# Mutational analysis of a minibinder against a nucleoside deaminase

The target is a nucleoside deaminase from Chloroflexota.

Target sequence: MPQTKQSKHEHYMQRCLEVARSAVKAGNLGVGSVIVKDETIVAEAGETLPAQPDPAGHAELIAIRRACQILNTLDLSDCILYTTAEPCWMCSYAIRATGIQQVVCGAATPDVGGISTAYPLLTDATISGWGPPPHVTTGVLAAECAAVRQLPPKQ

Starting binder sequence: MKKRRPSKKDLKYVELFIDFLIEDLEFFVNRAKSPELAELAVFAFEKNFDAYMKKNNYEEEDYKKAKKKLLKRIRKIMKKFYKRIRSQ

Predicted structure:
């Protein structure tokens, strides 16, 4: 097991990158996500866009659905989400709705991101129907995450 | 930047995109504990749809047609939501 918080984040982000590369080979955008509970990966997913016309084909949302199924709960408040890309608004809603307590991401998503855009849904502490937002760590293996996302999907 | 006219394949892709988006949106709205959270789900999903359409450079009329279809489906979901919370 990694010995430091940073090396733990990089350990799980490396798995996200492997998943992202598999998504590219399958004809999709290079994004990968894993969900961790008690230092164990309970779910992982790669992007299924554009090969499937599924807006929830974002890696983060697929991983969340899988984690809920595997853990048999909609409450992921004891989980950490790792993802190579800043979650979009839809994925940010799903993260908040399931109560995920910590998000670790690599590269920014400046057009639709839930952190870096004018609608920072992921970090918005003013939404009364939710508790405090998750703790967010950005920039983990950012160069590698940006590079894999720039890869053209295999046709 | 000049808009392009979508192919039939592009338009079918957009309709399937709407179908999947609505399925996932309905999932979250049905489980939302307040009108605020249900409306926020609609906001988040609708904004992503808008960004998708803009990124693909559809003509304004095709965007408006697709958006109208999306909004009609959202209205049905929200009507069910408000009926449900009023009965609780």
């Amino acid at each position: 097991m990694p010995q430091t918080k940073q090396s733990k984040h990089e350990h799980y982000m490396q798995r996200c990158l492997e998943v992202a590369r598999s998504a590219v080979k399958a004809g999709n955008l290079g994004v990968g996500s894993v969900i961790v509970k008690d230092e164990t990966i309970v779910a992982e997913a790669g992007e299924t866009l554009p090969a499937q016309p599924d807006p929830a084909g974002h890696a983060e949302l697929i991983a969340i659905r899988r984690a809920c199924q595997i853990l048999n709960t909609l409450d992921l408040s004891d989980c950490i989400l790792y993802t190579t890309a800043e979650p979009c608004w839809m994925c940010s809603y799903a993260i908040r709705a399931t109560g995920i307590q910590q998000v670790v991401c690599g590269a920014a998503t400046p057009d639709v991101g839930g952190i870096s855009t004018a609608y920072p849904l992921l970090t918005d502490a003013t939404i009364s129907g939710w508790g405090p937002p998750p703790h967010v760590t950005t920039g983990v293996l950012a160069a590698e995450c940006a590079a894999v996302r720039q890869l053209p999907p295999k046709q | 930047m000049k808009k392009r006219r979508p192919s039939k394949k592009d338009l079918k892709y957009v309709e399937l995109f709407i179908d999947f988006l609505i399925e996932d949106l309905e999932f979250f709205v049905n489980r939302a504990k307040s009108p605020e959270l249900a409306e926020l789900a609609v906001f988040a999903f609708e904004k992503n749809f808008d960004a998708y359409m803009k990124k693909n450079n559809y003509e304004e009329e095709d965007y408006k047609k697709a958006k109208k279809k999306l909004l009609k489906r959202i209205r049905k979901i929200m009507k069910k939501f408000y009926k449900r919370i009023r009965s609780q």

All structures and changes in binding described here are computational predictions, unconfirmed by measurement.

## 1. Binder positions 36, 37 and 43

With glutamine in place of Glu36, alanine in place of Leu37 and valine in place of Phe43, the binder's predicted grip is far looser. On its second helix, position 36 loses its hydrogen bonds to target Ser128, and Ala37 no longer reaches target Gly129 and Trp130, although Val43 still meets target Tyr119. Releasing this target loop plausibly explains the loss. The starting design remains the running best.

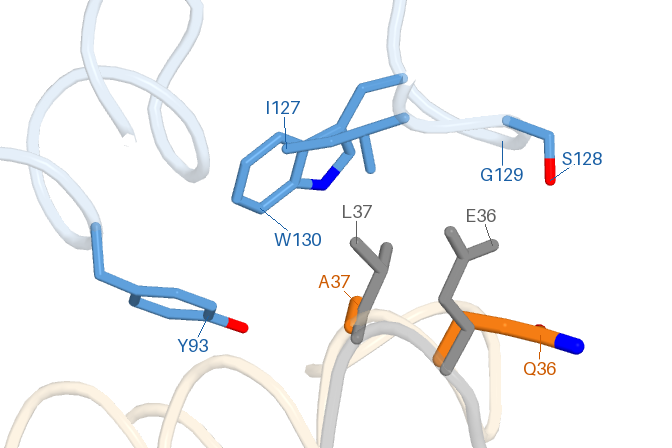
Alanine in place of Leu37 and glutamine in place of Glu36 near target Ser128 and Trp130, with old side chains gray, new ones orange and target residues blue. Dashes in these pictures mark polar contacts in a single prediction; the text follows the consensus of the predictions, so the two can differ.

## 2. Binder positions 44 and 47

For serine in place of Ala44 and methionine in place of Lys47, computed binding strength shrinks sharply. Both still touch target Trp89, but position 47 leaves target Tyr119, and binder Tyr13 loses its hydrogen bond to target Pro50. Serine's hydroxyl may also be poorly accommodated against the tryptophan.

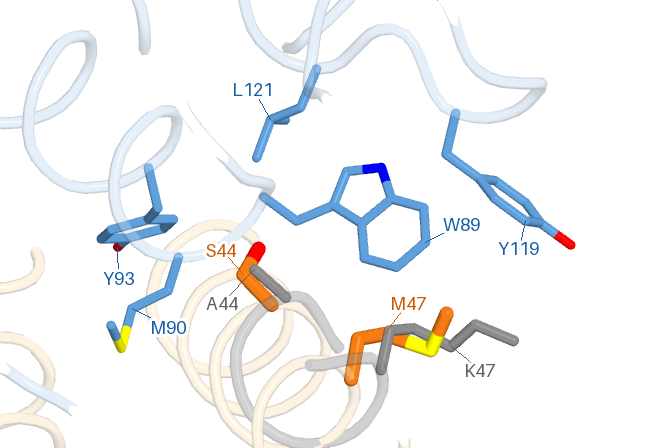
Serine in place of Ala44 and methionine in place of Lys47, with target Trp89 and Tyr119.

## 3. Binder positions 21 and 27

Alanine in place of Leu21 with tyrosine in place of Phe27 gives a probable loss in predicted affinity. On the first helix, Ala21 retains contact with target Pro55, and Tyr27 settles more fully against target Leu74. Binder Tyr13 again loses its hydrogen bond, but the local contacts do not explain the decline.

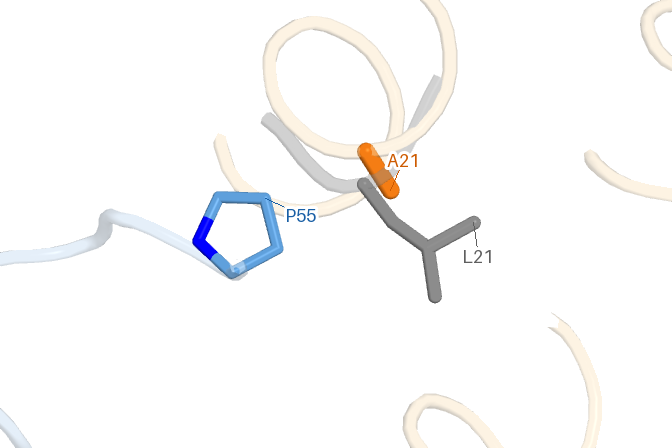
Alanine in place of Leu21, beside target Pro55.

## 4. Binder positions 13 and 36

With isoleucine in place of Tyr13 and methionine in place of Glu36, the modelled grip is looser than the running best's. Neither side chain can supply the former hydrogen bonds, to the backbone of target Pro50 and to target Ser128. Ile13 rests on target Pro53, and Met36 on target Ile127 and Ser128, apparently without compensating.

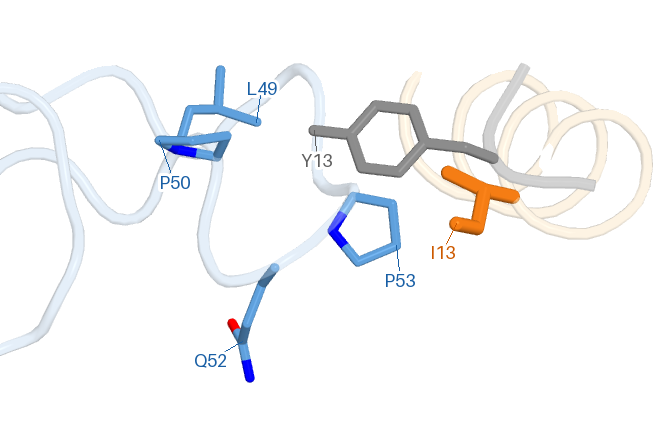
Isoleucine in place of Tyr13, near target Pro50 and Pro53.

## 5. Binder positions 21 and 44

For alanine in place of Leu21 and aspartate in place of Ala44, predicted binding strength falls steeply. No reliable bound arrangement emerges. Binder Ala44 ordinarily sits against target Trp89, where burying a carboxylate would probably be costly, although trimming the leucine beside target Pro55 may contribute.

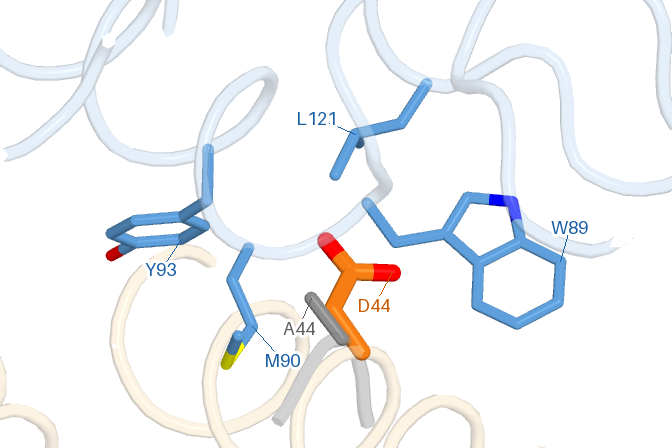
Aspartate in place of Ala44, overlaid on the earlier pose near target Trp89 and Met90.

## 6. Binder positions 40 and 43

Phenylalanine in place of Leu40 with lysine in place of Phe43 is expected to cause a large loss in affinity. The mutant cannot be placed with confidence. In the running best, Leu40 nestles among target Tyr93, Leu121, Ile127 and Trp130, where a rigid ring may fit badly. The new charge near target Tyr119 cannot be assessed separately.

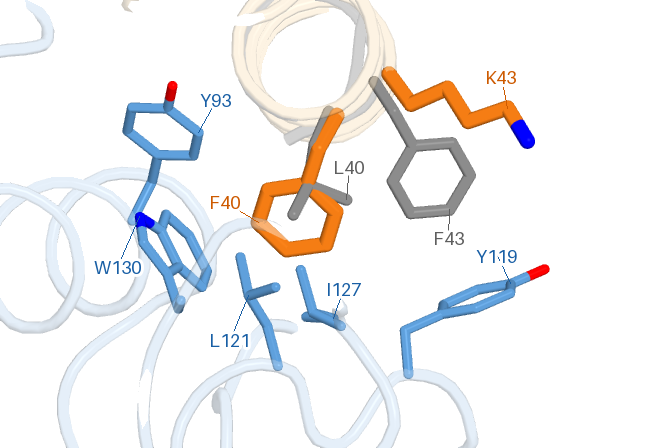
Phenylalanine in place of Leu40 and lysine in place of Phe43, overlaid on the earlier pose near target Tyr119 and Trp130.

## 7. Binder positions 13, 27 and 41

With lysine in place of both Tyr13 and Phe27, and threonine in place of Ala41, the predicted grip is much looser. The binding mode becomes uncertain. Charges near the nonpolar target residues Pro53 and Leu74 could be responsible, as could a branched side chain crowding target Tyr93.

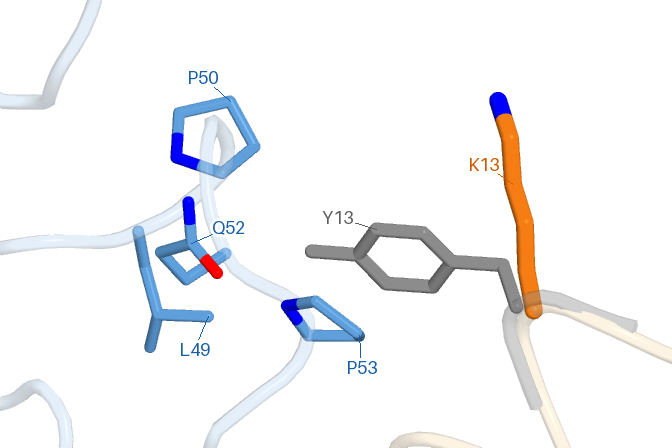
Lysine in place of Tyr13, superimposed on the earlier pose beside target Pro50 and Pro53.

## 8. Binder positions 20, 40 and 51

For histidine in place of Phe20, isoleucine in place of Leu40 and leucine in place of Ala51, computed binding strength persists at about the same level. His20 hydrogen-bonds to the backbone of target Pro53, and Leu51 reaches target Val112. Ile40 keeps its hydrophobic neighbours except target Trp130. Gains and losses may cancel, and the starting design stays the running best.

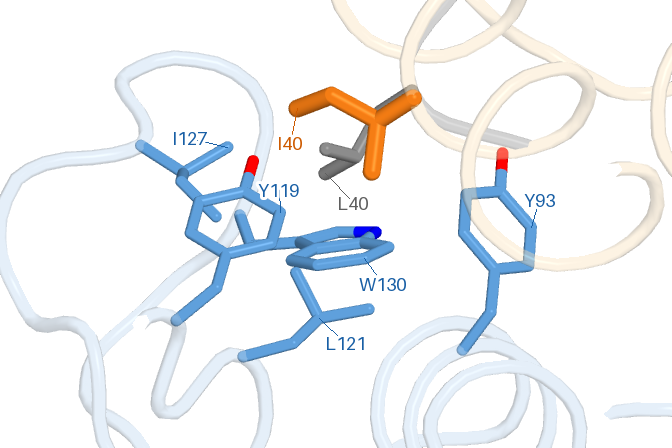
Isoleucine in place of Leu40, among target Tyr93, Leu121, Ile127 and Trp130.

## 9. Binder positions 13 and 21

Leucine in place of Tyr13 with isoleucine in place of Leu21 gives a probable gain in predicted affinity. Leu13 trades the hydrogen bond to target Pro50 for nonpolar contact while keeping target Pro53, and Ile21 leaves target Pro55 to graze Met90. Binder Leu16, Phe17 and Phe20 now meet target Leu49, at the expense of contacts around target Pro53. This hydrophobic repacking may underlie the gain, and both mutations enter the running best.

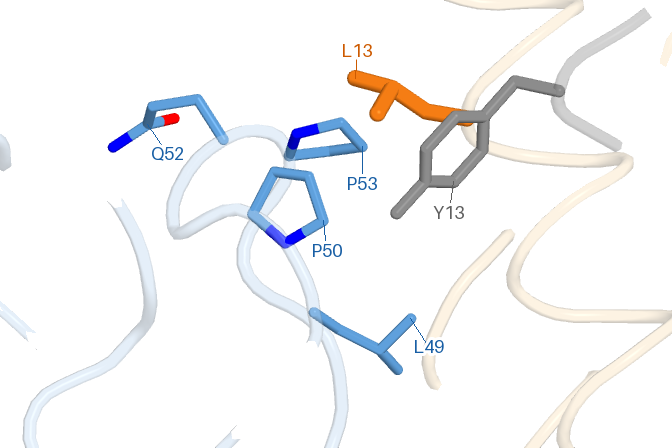
Leucine in place of Tyr13, with target Leu49, Pro50 and Pro53.

## 10. Binder positions 16, 23 and 37

With alanine in place of Leu16, leucine in place of Glu23 and glycine in place of Leu37, the modelled grip is far looser. No dependable complex is obtained. The mutations remove, respectively, side chains that cover target Leu49 and Pro50, form a salt bridge with target Arg65, and lie against target Gly129 and Trp130. Glycine may also destabilise the second helix.

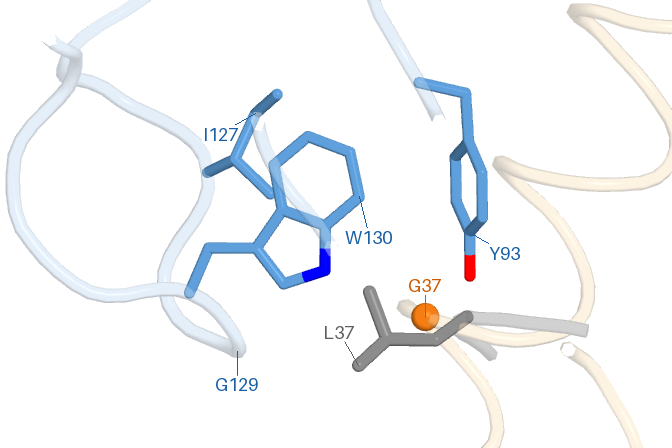
Glycine in place of Leu37, with target Tyr93, Gly129 and Trp130.

## 11. Binder positions 16, 40 and 58

For valine in place of Leu16, tryptophan in place of Leu40 and phenylalanine in place of Tyr58, predicted binding strength shrinks greatly. The binder shifts: Trp40 misses target Trp130, while Leu13, Val16 and Phe17 withdraw from target Leu49 and Pro50. Binder loop position 58 has no lasting contact before or after. The bulky indole may displace the binder, though the shorter valine could also matter.

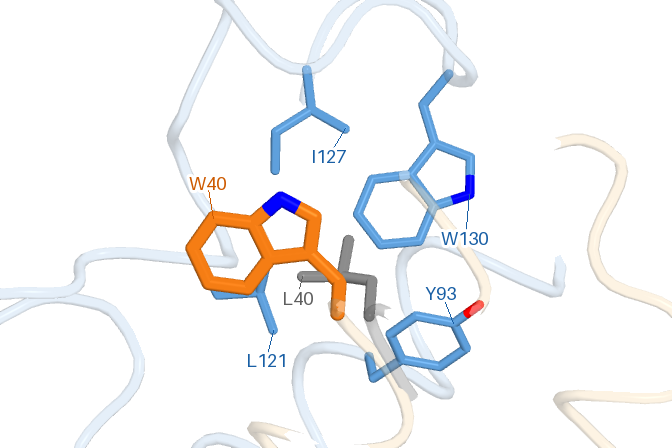
Tryptophan in place of Leu40, among target Tyr93, Leu121, Ile127 and Trp130.

## 12. Binder positions 13 and 52

Valine in place of Leu13 with tryptophan in place of Tyr52 is expected to cost much affinity. Val13 exchanges target Pro50 and Pro53 for Gln52, and Trp52 keeps target Pro55 but loses Pro53 and Asp54. Binder Leu16 and Asn56 also lose contacts here, suggesting a poorer fit around this proline-rich loop.

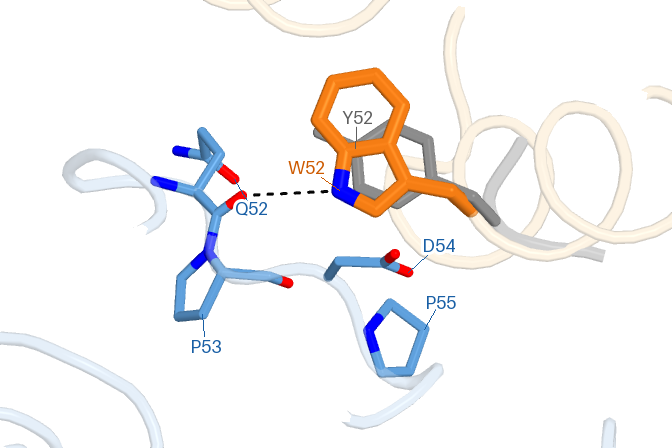
Tryptophan in place of Tyr52, beside target Gln52 through Pro55.

## 13. Binder positions 16, 32 and 55

With alanine in place of Leu16, glutamine in place of Ala32 and phenylalanine in place of Lys55, the predicted grip is tighter. Position 55 gives up salt bridges with target Asp54 and Asp111 to lie across target Pro53, Asp54 and Pro55. Ala16 only brushes target Leu49, and position 32 remains marginal. Among other rearrangements, binder Phe20 gains target Ile62, while binder Phe17 leaves target Pro55. Aromatic rings pair well with prolines, which may explain the gain, but no mutation is isolated. All three join the running best.

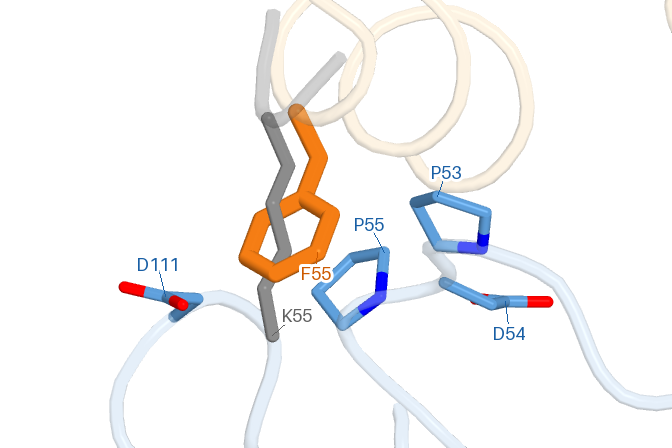
Phenylalanine in place of Lys55, with target Pro53, Asp54, Pro55 and Asp111.

## 14. Binder positions 24 and 43

For asparagine in place of Asp24 and lysine in place of Phe43, computed binding strength grows. Asn24 stays against target Leu61 and exchanges the salt bridge to target Arg65 for a hydrogen bond, while Lys43 maintains contact with target Tyr119. Target Leu61 also gains binder Phe28 and loses binder Phe45. A neutral amide may be easier to bury beside that leucine. Both mutations are carried forward, and the tolerance of Lys43 here points to Phe40 as the likelier problem in mutant 6.

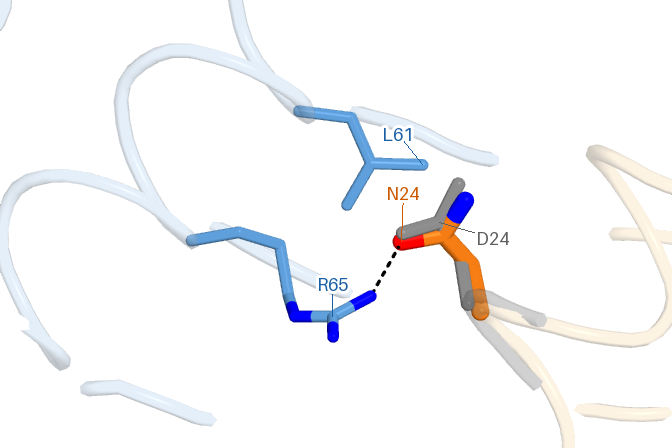
Asparagine in place of Asp24, with target Leu61 and Arg65.

## 15. Binder positions 37, 43 and 47

Phenylalanine in place of Leu37, valine in place of Lys43 and isoleucine in place of Lys47 give a large expected loss in affinity. The mutant's placement is unreliable. Phenylalanine may crowd target Gly129 and Trp130, while the β-branched residues suit helices less well and lack lysine's reach toward target Trp89 and Tyr119.

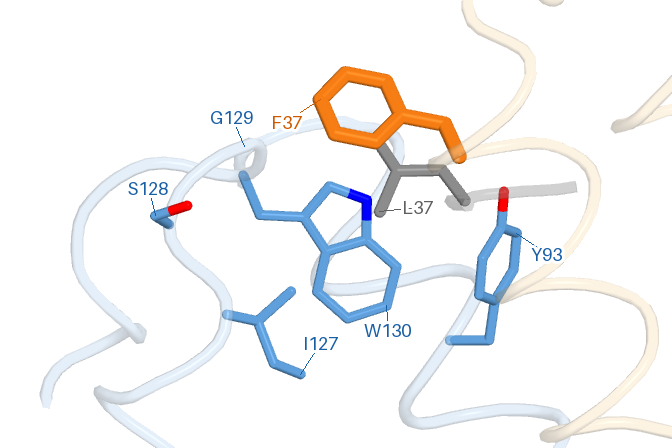
Phenylalanine in place of Leu37, near target Tyr93, Gly129 and Trp130.

## 16. Binder positions 41 and 45

With methionine in place of Ala41 and leucine in place of Phe45, the modelled grip is far looser. No convincing bound structure results. In the running best, both positions touch target Tyr93, and Phe45 also meets target Met90. Methionine may overfill a space suited to alanine, while leucine offers less surface than the ring.

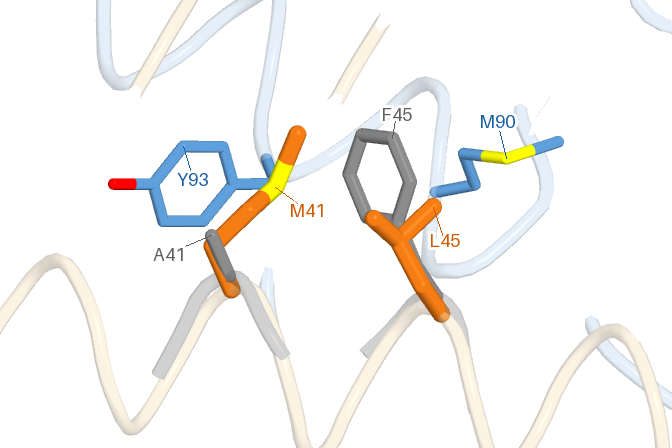
Methionine in place of Ala41 and leucine in place of Phe45, overlaid on the earlier pose beside target Met90 and Tyr93.

## 17. Binder positions 24 and 48

For tryptophan in place of Asn24 and isoleucine in place of Asn48, predicted binding strength drops sharply. The complex is poorly defined. Binder Asn48 normally hydrogen-bonds to the backbone of target Trp89 and Met90 at the start of a helix, which isoleucine's side chain cannot do. Tryptophan may additionally be too large beside target Leu61 and Arg65.

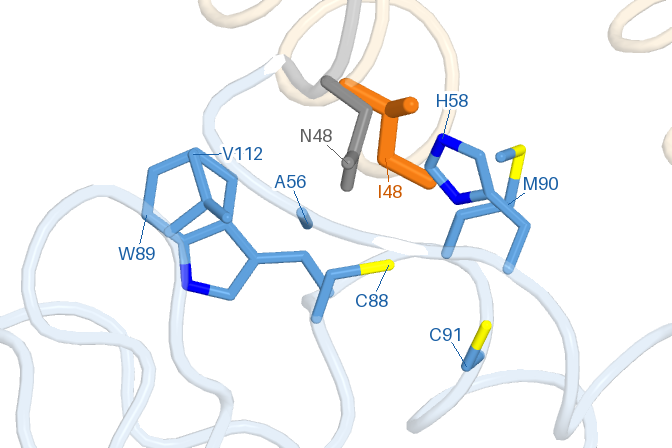
Isoleucine in place of Asn48, superimposed on the earlier pose near target Cys88, Trp89 and Met90.

## 18. Binder positions 45 and 55

Serine in place of Phe45 with leucine in place of Phe55 is predicted to weaken affinity greatly. No trustworthy pose is found. The mutations remove rings that cover target Met90 and Tyr93 and target Pro53 through Pro55, and either loss could account for the result.

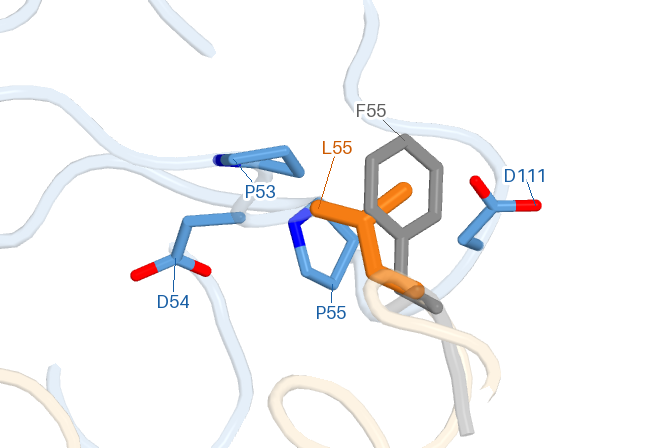
Leucine in place of Phe55, overlaid on the earlier pose beside target Pro53 and Pro55.

## The resulting design and what the target favours

Mutant 14 is the best design overall, with far stronger predicted binding than the start. It carries Leu13, Ala16, Ile21, Asn24, Gln32, Lys43 and Phe55.

Final binder sequence: MKKRRPSKKDLKLVEAFIDFIIENLEFFVNRQKSPELAELAVKAFEKNFDAYMKFNNYEEEDYKKAKKKLLKRIRKIMKKFYKRIRSQ

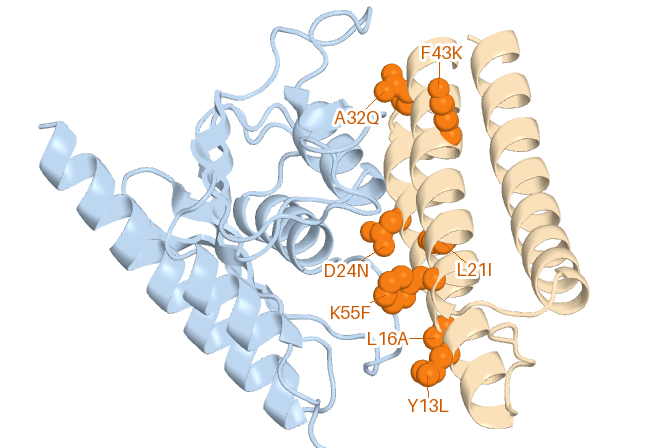
The final complex, with the target pale blue, the binder pale orange and the mutated side chains as orange spheres.

The predictions favour a largely hydrophobic face built from two binder helices, although the mutations come in groups and individual preferences remain inferences. On the first helix, Leu13 meets target Pro50, and phenylalanines at 17, 20 and 28 cover the surface around target Leu61, Met90 and Tyr93. On the second, the favoured residues are leucines at 37 and 40 near target Trp130, small alanines at 41 and 44 against target Tyr93 and Trp89, and phenylalanines at 45 and 55 against target Met90 and the proline-rich loop, respectively. Isoleucine appears tolerable at 40.

Polar residues are favoured at specific sites: binder Asn24 facing target Arg65, binder Asn48 against the target backbone, and binder lysines at 43 and 47 along target Tyr119. The predictions argue against aromatic bulk at binder position 40, larger or polar residues at 41 and 44, shrinking or enlarging Leu37, removing the amides at 24 and 48, and giving up the rings at 45 and 55.